User: What surface of the target does this nanobody cover? The target is a Ner winged helix-turn-helix DNA-binding domain-containing protein.

Target sequence: MGMIWTKPKIKCALEERGMTLTGLADLNGINPSVMRNVWTRGSRGAEKALAEFLDVKPAELFPDRYPIRKSRLLSKENEALIERAKAQRAADNGCAA

Starting nanobody: QVQLVESGGGLVQAGGSLKVSCAASGRTFKYLFMAWFRQAPGKEREFVSGIDGLGNTHYADSVKGRFTISRDNTKNTVSLQMDSLKPEDTAVYYCAASKTWGVEIDLASSYDYWGQGTQVTVSS

Structure prediction before any mutation:
């Protein structure tokens, strides 16, 4: 079992490089509140920014949040219905990854 | 891994102006503290100017008011506009980058990546 990134370890790595969560949010156009809450609420943008800064993959920092999977229990018909409903809501389907 | 490439050096008369630029590779440019150093013949490399990803600037006393550092995080470039040039500014100018912000920015040992340098010559 390899090294696991914990909240204290991530915060320490930021501090060692002189980076703050607020600074990282500013650099990436992320709401500072969203960045501060990354530990308890999933945010693909905040997670990506942290991973990019630390030069790791998001799954290394947040292994319980990745990979993002479609349910294998849905029938093909149900998947088609879900995809059509998503398309009808389409204007805002940005960060579902 | 970041690669840095300087350009824009040349010959200019005293009192003139010159702009040197540095192009950086990679998506992590905005997270780097960027700096310019210079080295005249027979001298040690010395800090000229630095800029963090948020745009906060730093200048050596010898260039304050004459040089202006800037960066463009979308184009991955850092530039140094050099005005009121003096013969003492003659040197090879190096672009440097550090993963760490804000500590010992004037020491060359603080920097992880270096360009090849571009010659700036200021004639009397």
């Amino acid at each position: 079992m390899g090294m696991i990134w914990t909240k204290p370890k991530i915060k320490c790595a930021l501090e060692e490089r002189g980076m703050t969560l607020t600074g990282l949010a500013d650099l990436n156009g992320i709401n500072p509140s969203v960045m501060r809450n990354v530990w308890t609420r999933g945010s693909r943008g905040a997670e990506k920014a942290l991973a990019e800064f630390l030069d790791v993959k998001p799954a290394e920092l947040f292994p319980d949040r990745y990979p993002i999977r479609k349910s294998r229990l849905l029938s093909k018909e149900n998947e088609a219905l879900i995809e059509r409903a998503k398309a009808q809501r389409a204007a805002d389907n940005g960060c579902a990854a | 891994q970041v690669q840095l490439v300087e350009s824009g050096g040349g010959l200019v008369q005293a009192g003139g102006s010159l702009k040197v630029s540095c192009a950086a590779s990679g998506r992590t440019f905005k997270y780097l503290f960027m700096a310019w150093f210079r080295q005249a013949p027979g001298k040690e490399r010395e800090f000229v100017s630095g800029i963090d990803g948020l745009g906060n600037t730093h200048y050596a006393d010898s260039v304050k008011g004459r040089f202006t550092i800037s960066r463009d995080n979308t184009k991955n470039t850092v530039s140094l506009q050099m005005d009121s040039l003096k013969p003492e500014d003659t040197a090879v100018y190096y672009c440097a980058a550090s993963k760490t912000w804000g500590v010992e920015i004037d020491l060359a040992s603080s920097y992880d990546y270096w360009g090849q340098g571009t010659q700036v010559t200021v004639s009397s």

Reply: It covers a mostly helical patch, with the target's Met19, Leu24, Leu27 and Phe53 bordered by the polar Arg17, Asp26, Asn28 and Glu52. All three binding loops, CDR1, CDR2 and CDR3, reach it. Residues are numbered sequentially along each chain, without an antibody scheme. Every structure and binding outcome here comes from a model, not from measurement.

User: Take the starting nanobody as the current lead. What happens with arginine in place of Tyr31 and serine in place of Thr100?

Reply: Predicted binding is much weaker. In the lead, CDR1's Tyr31 rests against the target's Leu24, Leu27, Glu52 and Phe53 and hydrogen-bonds to Asn28 and Glu52, while CDR3's Thr100 touches the target's Arg17. The mutant has no reliable placement. Arginine may suit that largely hydrophobic spot poorly, but either edit could be responsible.

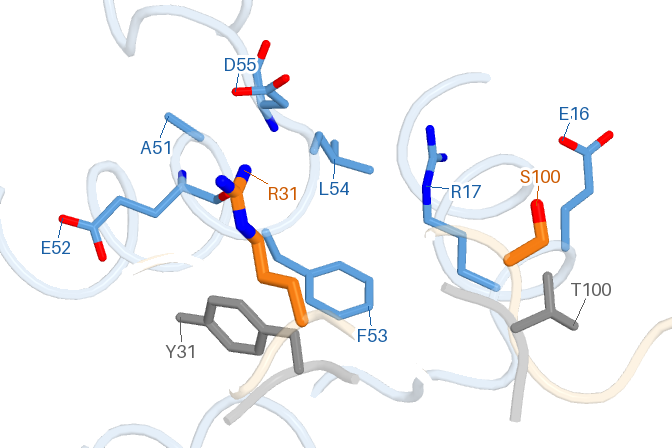
Arginine in place of Tyr31 and serine in place of Thr100 near the target's Arg17, Glu52 and Phe53, with old side chains gray, new ones orange and target residues blue. Throughout, dashed lines are the polar contacts of just the one model drawn; a bond that most other predictions lack is treated as absent in the text.

User: And threonine in place of Lys30?

Reply: This edit alone makes predicted binding much weaker. Lys30, in CDR1, hydrogen-bonds to the target's Asn28, and with threonine the model finds no convincing pose. The shorter side chain probably cannot reach that partner.

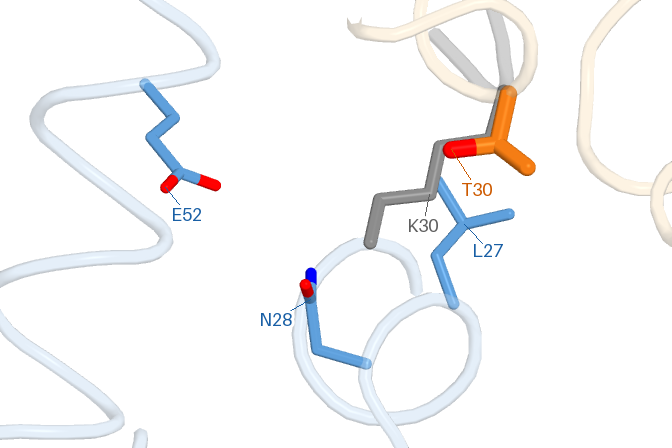
Threonine in place of Lys30, with the target's Leu27, Asn28 and Glu52.

User: What about histidine in place of Lys30, with tyrosine in place of Lys99?

Reply: Predicted binding is far weaker, and the pose is uncertain. Lys99, in CDR3, bonds to the target's Arg17 through its backbone, which tyrosine could in principle preserve. That makes losing Lys30's link to the target's Asn28 the likelier cause, though unproven.

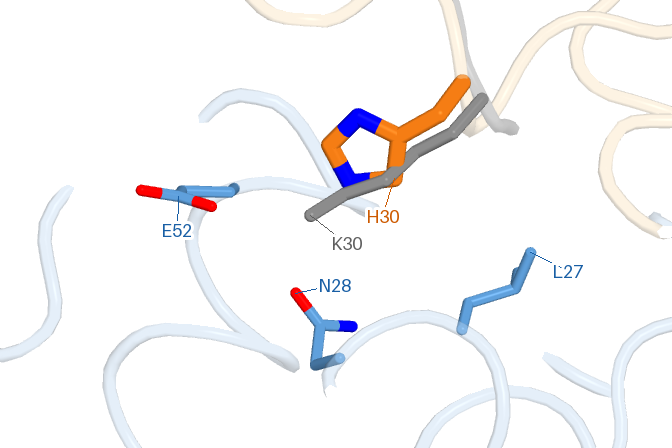
Histidine in place of Lys30, with the target's Leu27, Asn28 and Glu52.

User: How does leucine in place of Lys30 fare, with serine in place of Gly53?

Reply: The pair gives much weaker predicted binding, with no dependable pose. Leucine's side chain cannot hydrogen-bond to the target's Asn28. Serine adds bulk in CDR2, where Gly53 just grazes the target's Leu27, so it may contribute too.

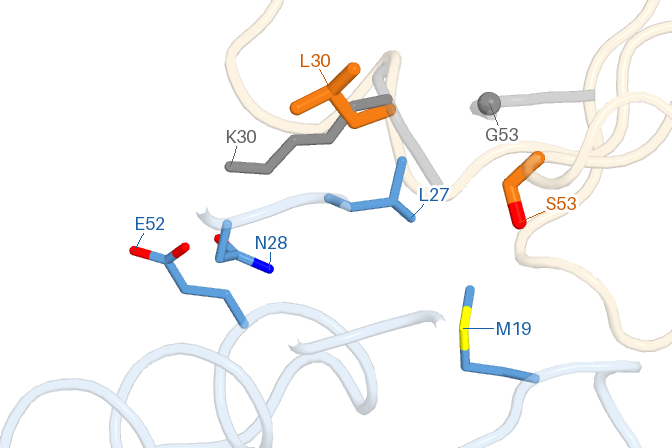
Leucine in place of Lys30 and serine in place of Gly53, with the target's Met19, Leu27 and Asn28.

User: What does asparagine in place of Thr100 do?

Reply: Predicted binding is about the same. Asparagine, another small polar residue, lies against the target's Arg17 as threonine does. The binder's neighbouring Trp101 gains contact with the target's Gly18, to no clear benefit, so the lead keeps threonine.

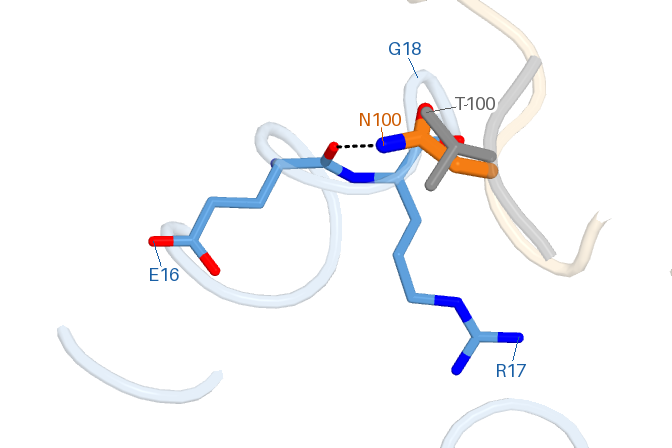
Asparagine in place of Thr100, with the target's Glu16, Arg17 and Gly18.

User: Suppose there is phenylalanine in place of Tyr31 and histidine in place of Thr100.

Reply: Then predicted binding is much weaker, and the mutant cannot be placed reliably. Phenylalanine keeps the ring but lacks the hydroxyl, the likely link to the target's Asn28 and Glu52. Histidine also puts a larger group beside the target's Arg17, and the two effects cannot be separated.

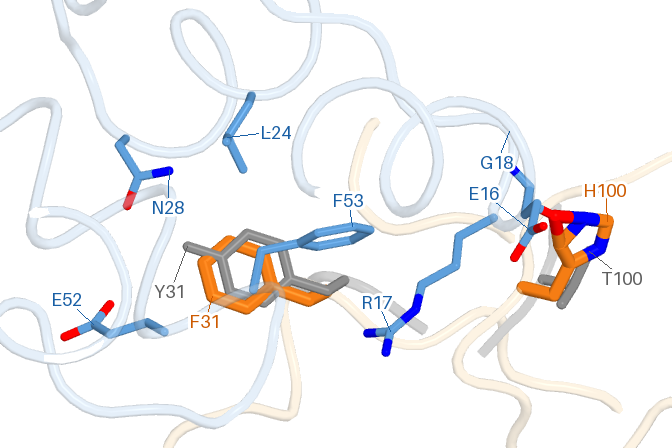
Phenylalanine in place of Tyr31 and histidine in place of Thr100, with the target's Arg17, Asn28, Glu52 and Phe53.

User: What about glycine in place of both Arg27 and Lys99?

Reply: Far weaker binding is predicted, with no trustworthy pose. In the lead, CDR1's Arg27 forms a salt bridge with the target's Glu52, though it also sits near the like-charged Lys48. Glycine cannot make that bridge, and the added flexibility might loosen both loops, including Lys99's backbone bond to the target's Arg17.

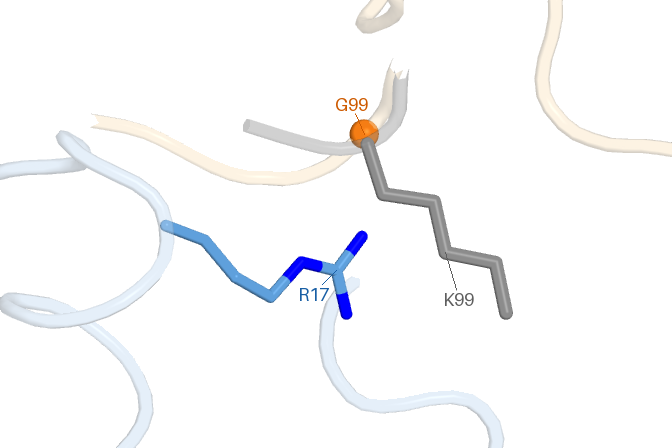
Glycine in place of Lys99, laid onto the earlier design's pose, with the target's Arg17.

User: And asparagine in place of Gly102, with arginine in place of Glu104?

Reply: Predicted binding is stronger, and this mutant becomes the current lead. Neither original CDR3 residue touches the target steadily. Asn102 now rests against the target's Gly18, while Arg104 still makes no lasting contact. The added contact may help, but so might the charge reversal or a change in loop shape.

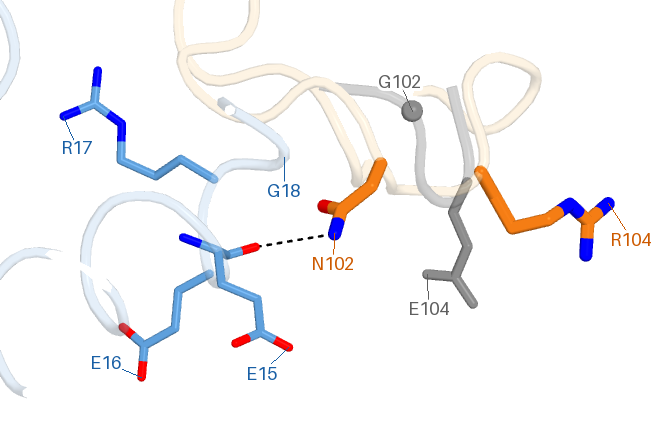
Asparagine in place of Gly102 and arginine in place of Glu104, with the target's Glu15, Glu16, Arg17 and Gly18.

User: What follows from arginine in place of Gly53 and tyrosine in place of Leu54?

Reply: Predicted binding is much weaker. Arg53 hydrogen-bonds to the backbone of the target's Arg17 and Gly18 and touches Met19. Tyr54 keeps leucine's contact with the target's Leu27 but loses Asp26. The nanobody shifts, and CDR1 picks up the target's Asp55 and Val56. Meanwhile the binder's Lys99 and Trp101 lose their backbone bonds to the target's Arg17, and Trp101 leaves Met19. The bulkier CDR2 seems to displace CDR3.

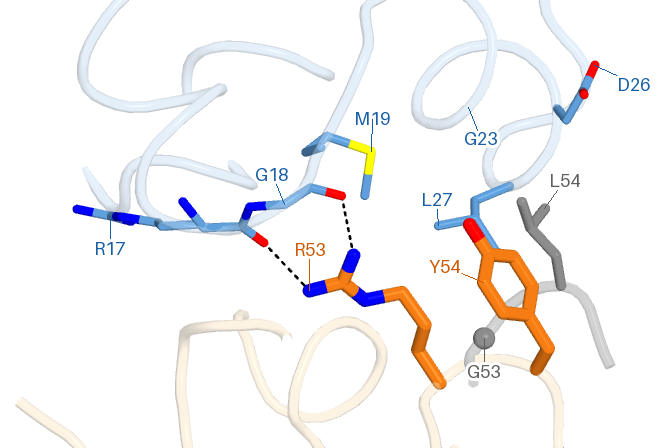
Arginine in place of Gly53 and tyrosine in place of Leu54, with the target's Arg17, Gly18, Met19, Asp26 and Leu27.

User: What about leucine in place of Lys30 by itself?

Reply: It leaves predicted binding much weaker. In the current lead, Lys30 both leans on the target's Leu27 and hydrogen-bonds to Asn28. Leucine keeps only the first contact. Together with the threonine mutant, this suggests the position needs lysine's long reach and charged tip.

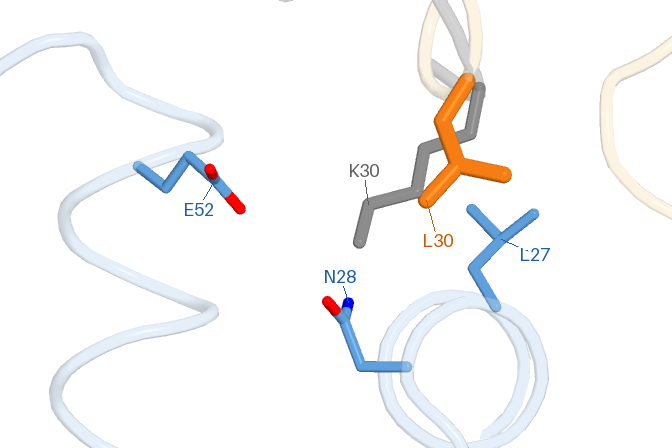
Leucine in place of Lys30, with the target's Leu27, Asn28 and Glu52.

User: How about lysine in place of Asn56 and proline in place of Ala108?

Reply: Stronger binding is predicted, and both edits join the lead. Neither position, in CDR2 and CDR3 respectively, touches the target steadily before or after, so contacts do not explain the gain. Proline might stiffen its loop, but neither edit can be credited alone.

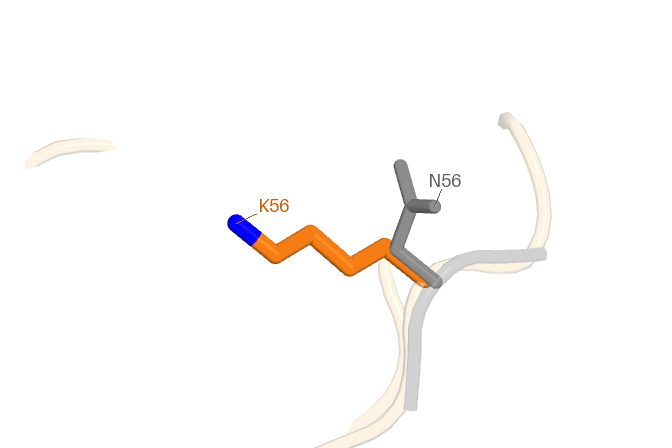
Lysine in place of Asn56, with no target residue close enough to be drawn.

User: And lysine in place of Arg27?

Reply: Predicted binding is essentially unchanged, and arginine stays. Its salt bridge with the target's Glu52 gives way to a glancing touch from lysine. The bridge therefore looks dispensable, at least while a positive charge remains here.

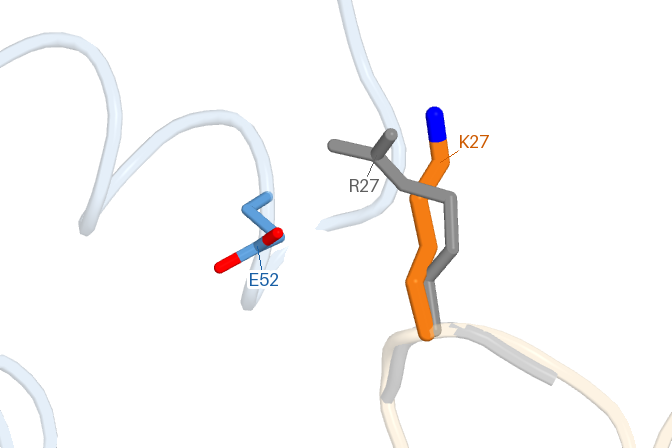
Lysine in place of Arg27, with the target's Glu52.

User: What happens with phenylalanine in place of Tyr31 and aspartate in place of Gly53?

Reply: The mutant's predicted binding is far weaker, and its pose is unresolved. Tyr31's hydroxyl is no longer available to the target's Asn28 and Glu52, and a negative charge arrives where glycine brushes the target's hydrophobic Leu27. Either could be costly.

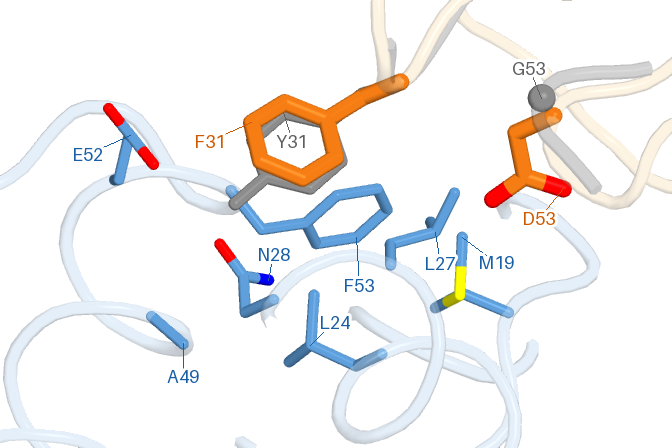
Phenylalanine in place of Tyr31 and aspartate in place of Gly53, laid onto the earlier design's pose, with the target's Leu27, Asn28 and Glu52.

User: What does asparagine in place of Thr100 do on the current lead?

Reply: Here predicted binding is stronger, and the edit is kept. Asn100 touches the target's Arg17 just as threonine does. Elsewhere, the binder's Leu54 gains the target's Gly23, and Lys30's intermittent contact with the target's Leu27 returns. The benefit may come from slightly better seating. Since this edit is neutral on the starting nanobody, its value seems to depend on the edits adopted in between.

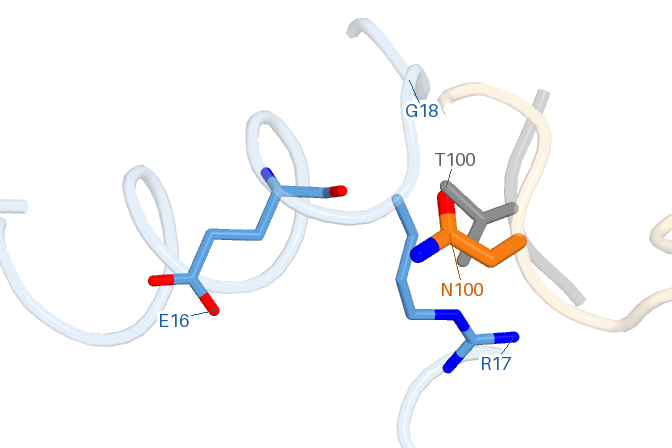
Asparagine in place of Thr100, beside the target's Glu16, Arg17 and Gly18.

User: And proline in place of Leu54, with serine in place of Asn100?

Reply: Predicted binding is much weaker. Leu54 spans the target's Gly23, Asp26 and Leu27, whereas proline reaches only Leu27. Serine still touches the target's Arg17. The binder's Lys30 trades its contact with the target's Leu27 for a salt bridge to Glu52. Reduced CDR2 packing is a plausible cause, though serine may share the blame.

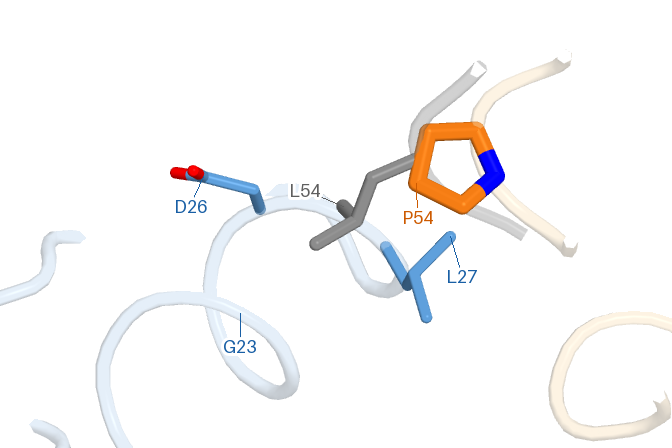
Proline in place of Leu54, with the target's Gly23, Asp26 and Leu27.

User: What about lysine in place of Leu54?

Reply: Much weaker binding is predicted from this single edit. Lysine only skims the target's Gly23 and Leu27 and forms no salt bridge with Asp26. Leucine's branched, nonpolar side chain apparently fits this stretch of helix better than a flexible, charged one.

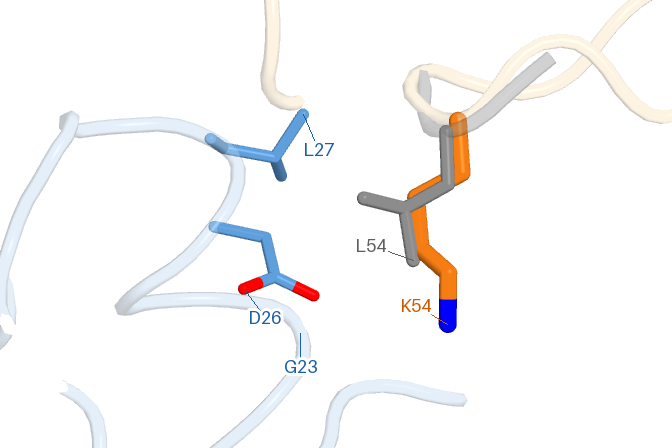
Lysine in place of Leu54, with the target's Gly23, Asp26 and Leu27.

User: How does phenylalanine in place of Tyr31 fare with serine in place of Asn102?

Reply: Predicted binding comes out far weaker. Phe31 keeps the packing against the target's Leu24, Leu27, Glu52 and Phe53 but loses both hydrogen bonds. Asn102, which in the current lead bonds to the backbone of the target's Glu15, becomes a serine that merely grazes Glu16, Arg17 and Gly18. The binder's Lys30 also slips off the target's Leu27. The lost hydrogen bonds probably matter, in unknown proportions.

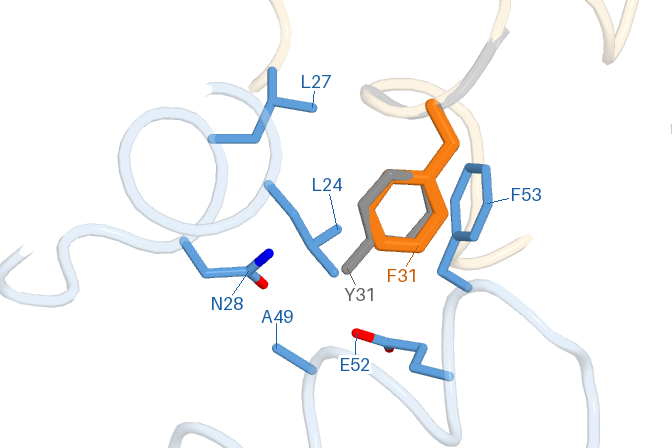
Phenylalanine in place of Tyr31, with the target's Leu24, Leu27, Asn28, Glu52 and Phe53.

User: And glutamine in place of Tyr31, with glutamate in place of Leu54?

Reply: Predicted binding is much weaker, with no credible pose. Glutamine can hydrogen-bond but has no ring to lay against the target's Leu24, Leu27 and Phe53. Glutamate replaces leucine's nonpolar packing with a charge that the target's Asp26 may repel.

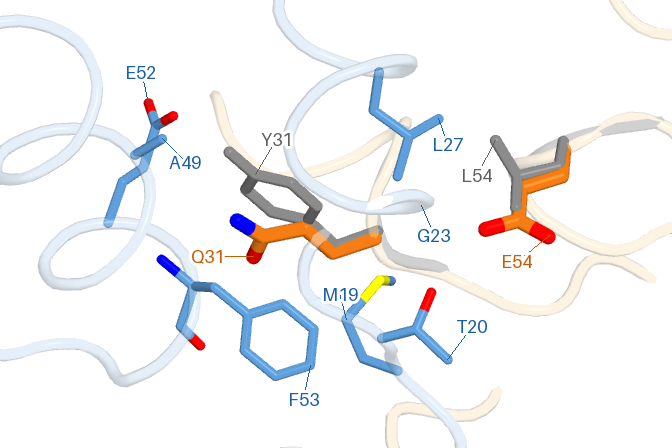
Glutamine in place of Tyr31 and glutamate in place of Leu54, laid onto the earlier design's pose, with the target's Gly23, Leu27, Glu52 and Phe53.

User: What about arginine in place of Thr28 and alanine in place of Tyr31?

Reply: Predicted binding is weaker. In CDR1, Thr28 hardly meets the target's Glu52, whereas arginine lies against Glu52 and Asp55, bonds to the backbone of Glu52 and Phe53, and forms a salt bridge with Asp55. Ala31 retains only the target's Phe53. The binder's Lys99 swaps its bond to the target's Arg17 for a bridge to Asp55, Trp101 gains Phe53, and Leu54 loses Gly23. The new contacts may partly offset losing tyrosine, but the lead stands.

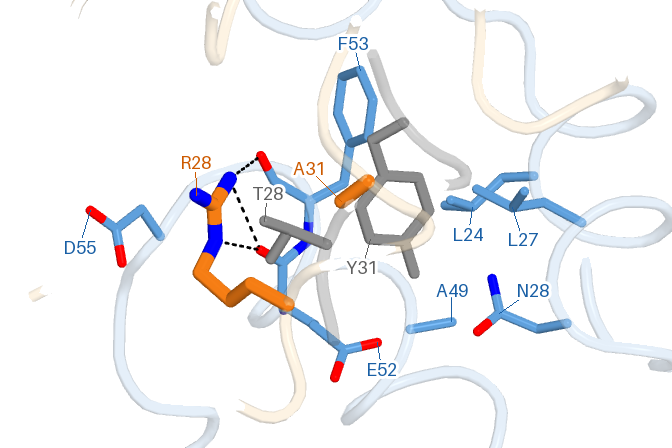
Arginine in place of Thr28 and alanine in place of Tyr31, with the target's Asn28, Glu52, Phe53 and Asp55.

User: Which design is best overall?

Reply: The current lead, which carries Lys56, Asn100, Asn102, Arg104 and Pro108. Its predicted binding is much stronger than the starting nanobody's, and its interface is modelled with confidence.

Final nanobody: QVQLVESGGGLVQAGGSLKVSCAASGRTFKYLFMAWFRQAPGKEREFVSGIDGLGKTHYADSVKGRFTISRDNTKNTVSLQMDSLKPEDTAVYYCAASKNWNVRIDLPSSYDYWGQGTQVTVSS

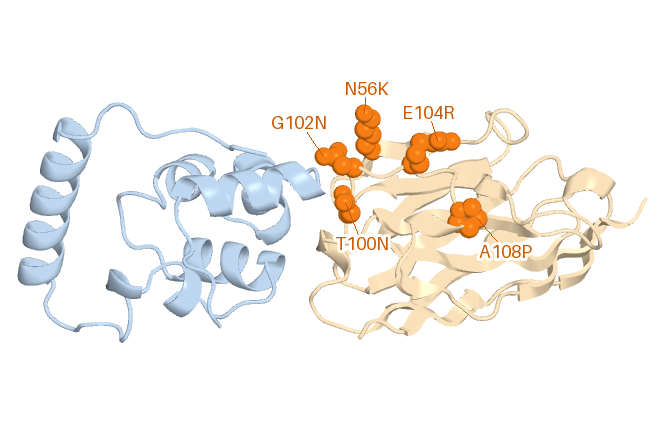
The whole final complex, with the target pale blue, the binder pale orange and the side chains that differ from the start as orange spheres.

User: So what does this target want from a binder?

Reply: The predictions favor a hydrophobic centre on the target's Leu27, edged with hydrogen bonds. The binder's Tyr31 supplies both a ring for packing and a hydroxyl for the target's Asn28 and Glu52, although it is never changed alone. Single edits support keeping Lys30, which reaches the target's Asn28, and Leu54, which covers Gly23, Asp26 and Leu27. Binder position 27 accepts arginine or lysine.

In CDR3, the favored design holds the target's Arg17 through the backbones of Lys99 and Trp101, with the tryptophan lying on Met19 and Leu27. It has small polar asparagines at 100 and 102, against the target's Arg17 and the backbone of Glu15. Lys56, Arg104 and Pro108 accompany predicted gains without steady contact.

The predictions argue against short or nonpolar residues at binder position 30, charge at 54, and replacing Tyr31. Enlarging Gly53 also looks risky, though the evidence comes only from paired edits. New contacts toward the target's Asp55 do not appear to repay losing the backbone bonds to its Arg17.